Q: A lone tyrosine stands out in the site on this phage repressor protein, with a nanobody's framework tryptophan resting against it.

The target is: MLDFRAEAVLELLVDSELALPPTPIHENLRLDGETFSKRTVHRKLGLLVEEGYAERVLNGKGYYRAAEPGYELVEE

The starting nanobody is: QVQLVESGGGLVQPGGSLRLSCAASGFTFSDHAMTWVRQAPGKGPEWIATILWDGSKYYDDSTKGRFTISRDNAKNTLYLQMTSLKPEDTALYYCAKLPSKRASDPDDSKGYRGPGTQVTVSS

Predicted complex (target, then binder):
Amino acid sequence: MLDFRAEAVLELLVDSELALPPTPIHENLRLDGETFSKRTVHRKLGLLVEEGYAERVLNGKGYYRAAEPGYELVEE
Amino acid sequence: QVQLVESGGGLVQPGGSLRLSCAASGFTFSDHAMTWVRQAPGKGPEWIATILWDGSKYYDDSTKGRFTISRDNAKNTLYLQMTSLKPEDTALYYCAKLPSKRASDPDDSKGYRGPGTQVTVSS
Repeated sequence: MLDFRAEAVLELLVDSELALPPTPIHENLRLDGETFSKRTVHRKLGLLVEEGYAERVLNGKGYYRAAEPGYELVEE
Repeated sequence: QVQLVESGGGLVQPGGSLRLSCAASGFTFSDHAMTWVRQAPGKGPEWIATILWDGSKYYDDSTKGRFTISRDNAKNTLYLQMTSLKPEDTALYYCAKLPSKRASDPDDSKGYRGPGTQVTVSS
């Protein structure tokens, strides 16, 4: 369904319960040992929004948070 | 049990400075990225800055150059030095522990956000 990179990004949003831009998302995943780039994070965030698992907040700022379906997917 | 307690907020005039502190306990502070977020009434939350365990710092553009994030791992304390404060900076400021899969205790893998400290910038 989601690839593992998209799942890692979504899990971070769910577990943080914050609305975040790509930079802190990417850097926190790097700290956890993930090797994919910030551009990949940005692309996966777009996919998560398109699929309804995340939503964009704060127009023009590029902040993202998990949406209800995203919480349901991670918290199974 | 994870606790984050912010302090150092208050009323300040435009152009003024404040230093916010966040005292951390209940987890291995040095293993986690730490973040400042703010929220003004009626607005969405706004990420300000993140500092990684290796000391690398990242800032939102709107406060870059005026705000400085730092940490003291020996004191388990996160800081936000704010200068050139503007009325638009008025908000409740939260520190947050970001999730980590590196956490030595699995119960520390989740994020946590403190109750916040109020900063009011008014003439």

How are its variants compared?

A: The structures, and the verdicts on whether binding rises, falls or holds, are computed rather than measured. Each variant is built on the best design so far and compared with it. Numbering is sequential along each chain, with no antibody scheme.

Q: Is T50N favourable or unfavourable for binding?

A: Unfavourable, by prediction. The binder's Thr50, in CDR2, sits against the target's Pro24. Asparagine is more polar and may suit that nonpolar ring less, but the variant cannot be placed reliably, so its contacts are unknown.

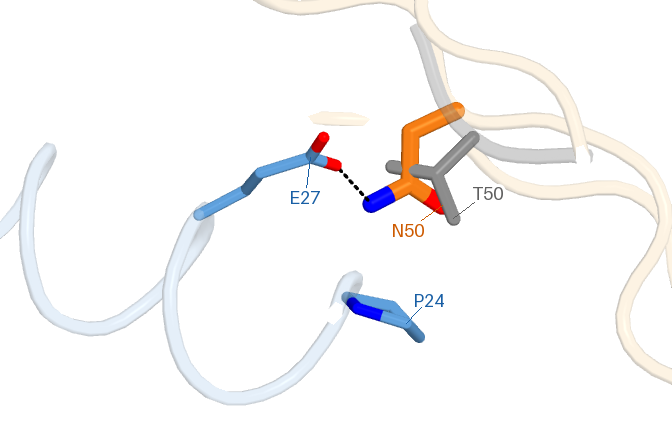
T50N is shown near the target's Pro24 and Glu27, with the old side chain gray, the new one orange and target residues blue. Only one of the repeated predictions is pictured each time, with dashes for its possible hydrogen bonds; the text goes by what most predictions agree on, which may be fewer bonds.

Q: Is K110E a gain, a loss or a wash?

A: A predicted wash, so it is not kept. Lys110 in CDR3 forms a salt bridge with the target's Asp15, whereas glutamate only grazes it. Since reversing the charge changes so little, that bridge probably contributes little.

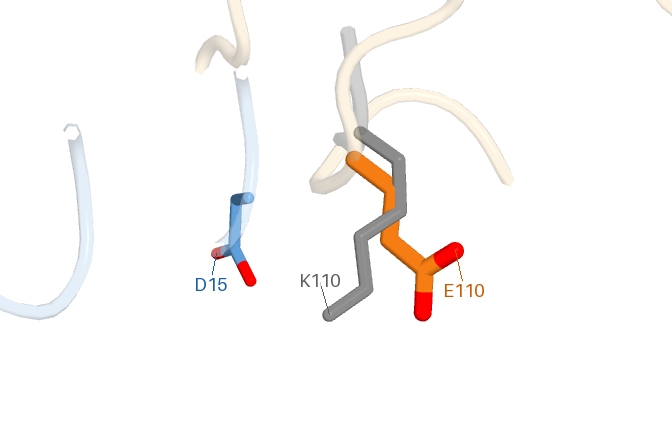
K110E is shown beside the target's Asp15.

Q: Would you expect W53R to help this binder engage the target?

A: Yes, it is predicted to help, and this becomes the best design so far. Trp53 in CDR2 lies against the target's Leu31. Arginine keeps that contact and adds a hydrogen bond to the same residue's backbone, and its charge plausibly suits this acidic stretch. The binder's Asp54 also meets Leu31 and its Arg102 bonds to the backbone of the target's Asp32, while its Leu98 leaves the target's Asn28.

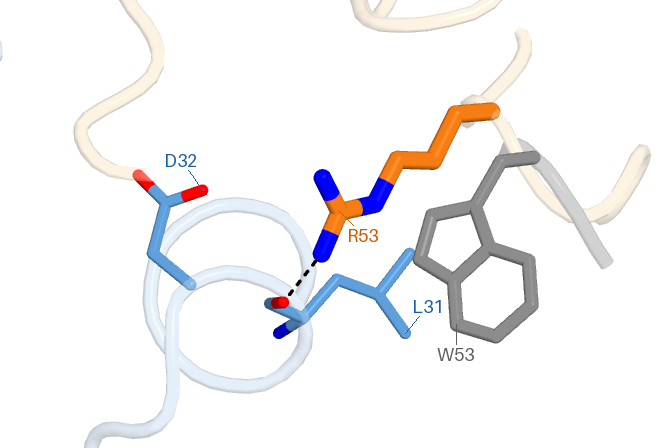
W53R is shown with the target's Leu31 and Asp32.

Q: Up, down or flat: how does T50R affect binding?

A: Far down in the prediction. The binder's small Thr50 fits against the target's Pro24, while the arginine variant has no dependable placement. With asparagine also worse, this spot seems to disfavour larger, more polar side chains.

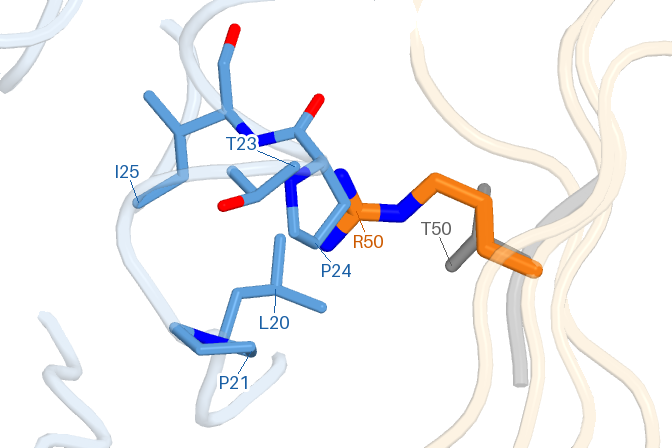
T50R is laid onto the earlier design's pose, near the target's Leu20, Pro21, Thr23, Pro24 and Ile25.

Q: Is A33G+R102G favourable or unfavourable?

A: Favourable, as computed, and both substitutions join W53R. Ala33 in CDR1 only brushes the target's Asn28, and glycine makes no lasting contact. In CDR3, Gly102 gives up arginine's packing and hydrogen bond with the target's Asp32. The binder's Ser100 loses its bond to Asp32 too, while its Leu52 gains contact with Asn28. These contacts do not readily explain the improvement, and neither substitution can be credited alone.

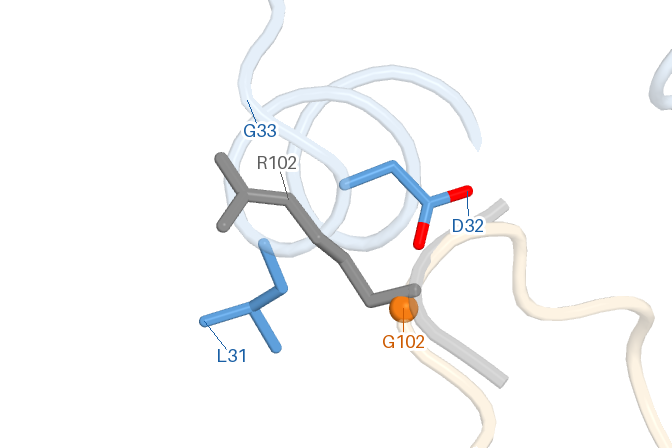
R102G is shown with the target's Leu31, Asp32 and Gly33.

Q: A quick check on P99R: gain, loss or wash?

A: A predicted loss. Pro99 in CDR3 nestles against the target's helical Leu12, Asp15 and Ser16. Arginine keeps the backbone hydrogen bond to the target's Asn28, but trades that packing for contact with the target's Glu11 and a salt bridge to Asp15. Despite some new framework contacts, the binder's Asp54 and Lys101 lose salt bridges and its Gly111 loses a backbone bond. The compact ring probably fits this helix better.

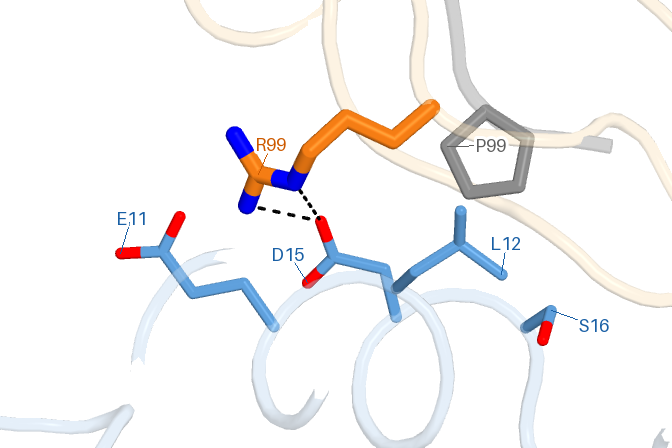
P99R is shown with the target's Glu11, Leu12, Asp15 and Ser16.

Q: Should P99T+S100T help engagement?

A: No, it is expected to hinder it. The binder's Thr99 adds hydrogen bonds to the target's Ser16 but no longer reaches Leu12 on that helix. Its Thr100, like the serine, only skims the target's Asp32. Losing proline's nonpolar contact or rigidity is a plausible cause, though the substitutions are not separated.

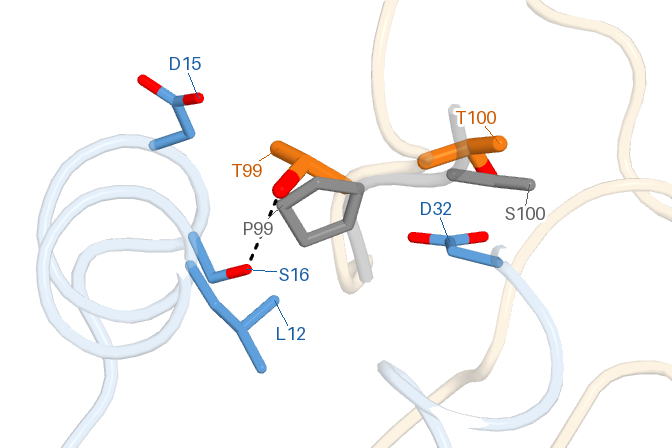
P99T+S100T is shown with the target's Leu12, Asp15, Ser16 and Asp32.

Q: Does D54W+G111T send binding up, down or leave it flat?

A: Sharply down, by prediction. Asp54 in CDR2 pairs with the target's Arg30 and touches Leu31 beside it, while Gly111 in CDR3 bonds backbone to backbone with the target's Asp15. Added bulk could disturb either site, but there is no trustworthy pose to show which.

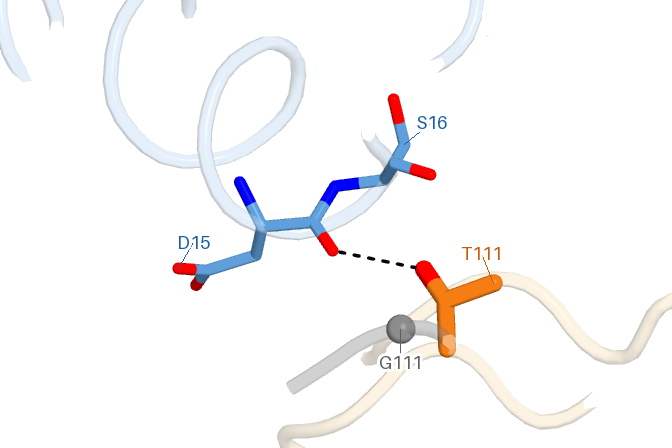
G111T is shown near the target's Asp15 and Ser16.

Q: Is L52V favourable or unfavourable?

A: Neither; it looks neutral in the prediction, and leucine stays. Leu52 in CDR2 rests on the target's Glu27, Asn28 and Leu31. Valine loses only Asn28, and the binder's Tyr58 gains a hydrogen bond to Glu27. A shorter nonpolar side chain appears sufficient.

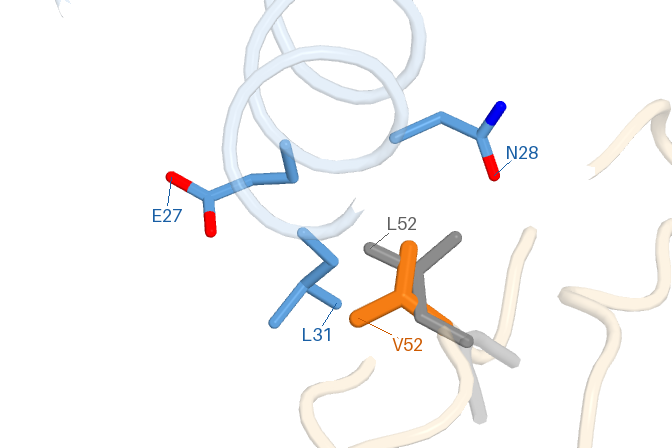
L52V is shown with the target's Glu27, Asn28 and Leu31.

Q: Gain, loss or wash for G102D?

A: A computed wash, so glycine remains. The binder's Gly102 hardly meets the target's Asp32, and aspartate merely grazes that residue and neighbouring Leu31. The position seems too peripheral for the like charges to cost much.

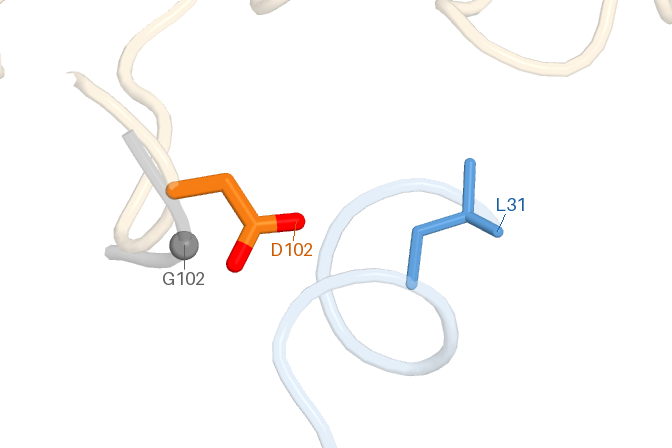
G102D is shown beside the target's Leu31.

Q: Would you expect Y58W+S100F to help?

A: No, it is predicted to hinder engagement. Trp58 in CDR2 lies on the target's Thr23 and Glu27, as tyrosine does, and Phe100 in CDR3 remains at the edge of the target's Asp32. The binder's Lys101 loses its backbone hydrogen bond to Asp32, which may reflect a shifted loop, but either substitution could be responsible.

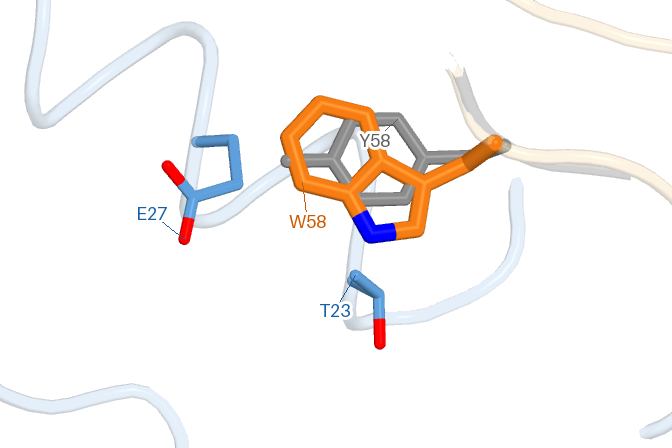
Y58W is shown with the target's Thr23 and Glu27.

Q: Up, down or flat for T35S+L98P+G111F?

A: Predicted binding goes far down. In the best design so far, the binder's Thr35, in CDR1, touches the target's Leu18, while its Leu98 is back against the target's Asn28 and its Gly111 bonds to the target's Asp15. The variant has no reliable pose. Serine removes a methyl group, proline restricts the backbone and phenylalanine adds bulk, and any of these might matter.

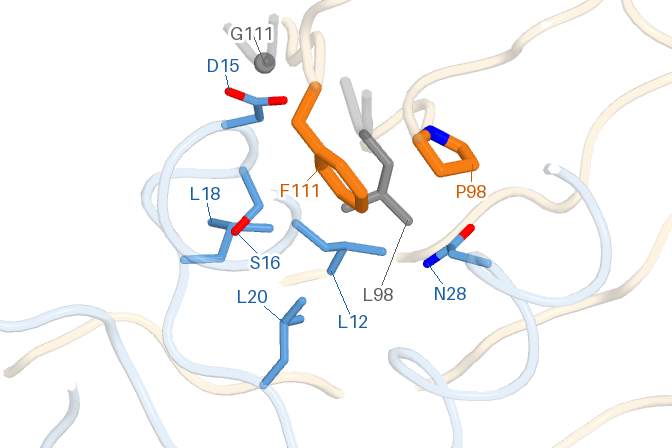
L98P+G111F is shown near the target's Leu12, Asp15, Ser16, Leu18, Leu20 and Asn28.

Q: Is R53Y+P99K+K110R favourable or unfavourable?

A: Strongly unfavourable, as modelled. The binder's Tyr53 holds on to the target's Leu31, but offers the adjacent Asp32 a hydrogen bond where arginine now makes a salt bridge. Its Lys99 loses the target's Leu12 and Ser16, and its Arg110 leaves the target's Asp15 for Glu17, Tyr71 and Glu75. Salt bridges from the binder's Asp54 and Lys101 also disappear. The result echoes the other Pro99 replacements, without isolating a cause.

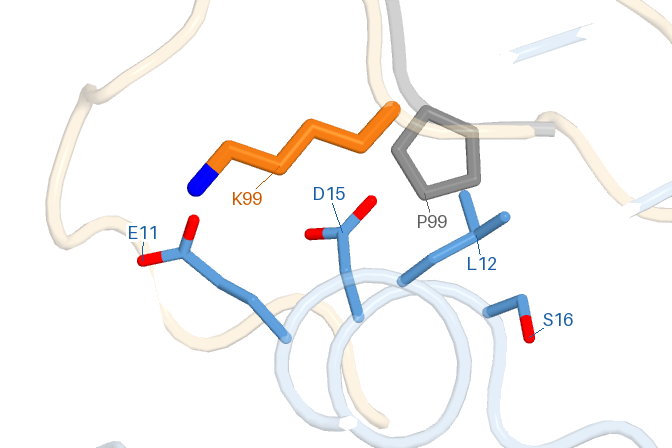
P99K is shown with the target's Glu11, Leu12, Asp15 and Ser16.

Q: And L52H+Y58F+L98H: gain, loss or wash?

A: A large predicted loss. The binder's Leu52, Tyr58 and Leu98 together cover the target helix carrying Thr23, Glu27, Asn28 and Leu31. Polar histidine rings may fit there less well than leucines, but the variant's placement is too uncertain to tell, and the missing tyrosine hydroxyl could contribute.

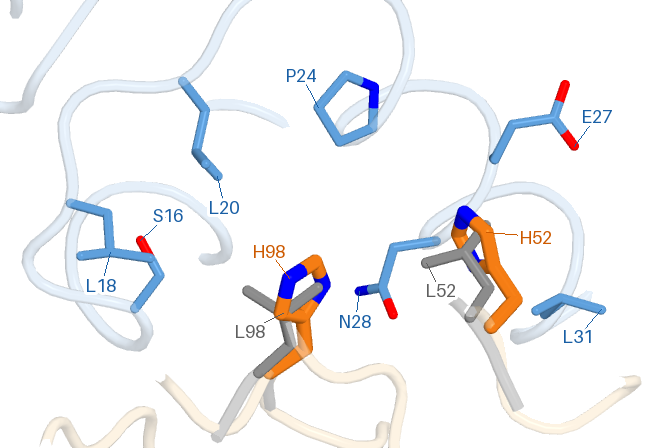
L52H+L98H is shown among target residues including Pro24, Glu27, Asn28 and Leu31.

Q: Would A96I help the binder engage?

A: No, it is expected to hinder engagement severely. Ala96, at the base of CDR3, touches the target's Leu18, and so does isoleucine. The contacts therefore do not explain the drop, though a branched side chain may crowd a space that suits a methyl group.

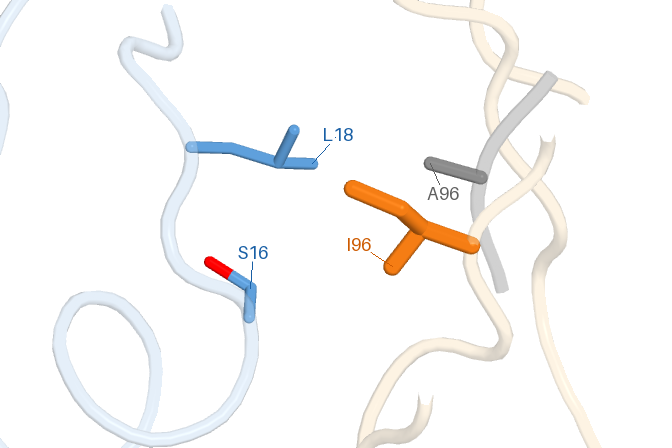
A96I is shown with the target's Ser16 and Leu18.

Q: Up, down or flat: what does D31E+D107P+G111S do to binding?

A: Up, by prediction, and all three are kept. The binder's positions 31, in CDR1, and 107, in CDR3, make no persistent target contact before or after. Its Ser111 rests on the target's Glu17, replacing glycine's backbone bond to the target's Asp15. The binder's Lys101 switches its salt bridge from the target's Glu11 to Glu34, and its Trp47 gains packing on the target's Leu20 while losing a backbone bond to the target's Tyr63. Proline might stiffen CDR3, but no substitution is tested alone.

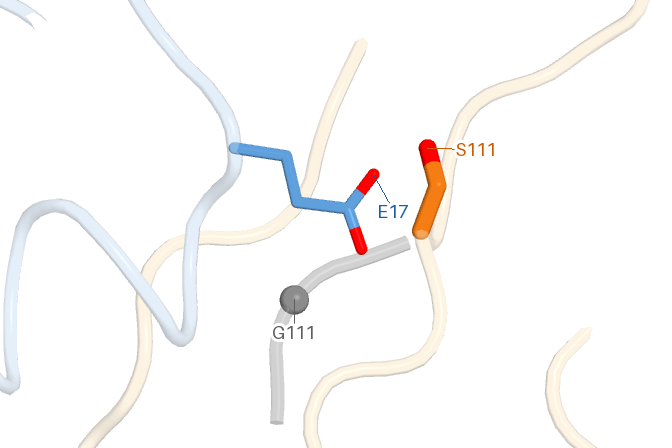
G111S is shown beside the target's Glu17, with the old binder laid onto the new pose.

Q: Which design is best overall?

A: The one carrying D31E+A33G+W53R+R102G+D107P+G111S, which is predicted to bind far better than the start and has a confidently modelled interface.

Its sequence is: QVQLVESGGGLVQPGGSLRLSCAASGFTFSEHGMTWVRQAPGKGPEWIATILRDGSKYYDDSTKGRFTISRDNAKNTLYLQMTSLKPEDTALYYCAKLPSKGASDPPDSKSYRGPGTQVTVSS

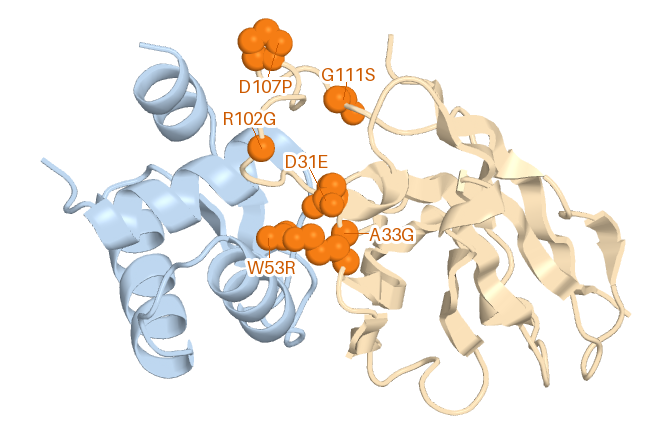
The whole final complex is shown with the target pale blue, the binder pale orange and the side chains that differ from the start as orange spheres.

Q: What does this target want from a binder?

A: The predictions favour compact nonpolar contacts bordered by complementary charges. In the binder, that means Pro99 against the target's Leu12, Asp15 and Ser16, small Thr50 on the target's Pro24, and small Ala96 on its Leu18. They favour arginine at binder position 53, beside the target's Leu31 and Asp32, and accept leucine or valine at 52.

The modelled interface also rests on binder residues never varied here. Trp47 covers the target's Leu20, Pro21, Pro24 and Tyr63, Glu46 and Asp60 pair with the target's Lys61, and Lys101 meets the target's Asp32 and Glu34. Binder positions 102 and 110 tolerate an acidic side chain, and Ser111 is favoured as part of a combination.

The predictions argue against larger polar residues at binder position 50, more bulk at 96 and replacing Pro99, even for a new salt bridge. Changes to the binder's Asp54, Tyr58 or Leu98, and threonine or phenylalanine at 111, also warrant caution, though that evidence comes only from combined substitutions.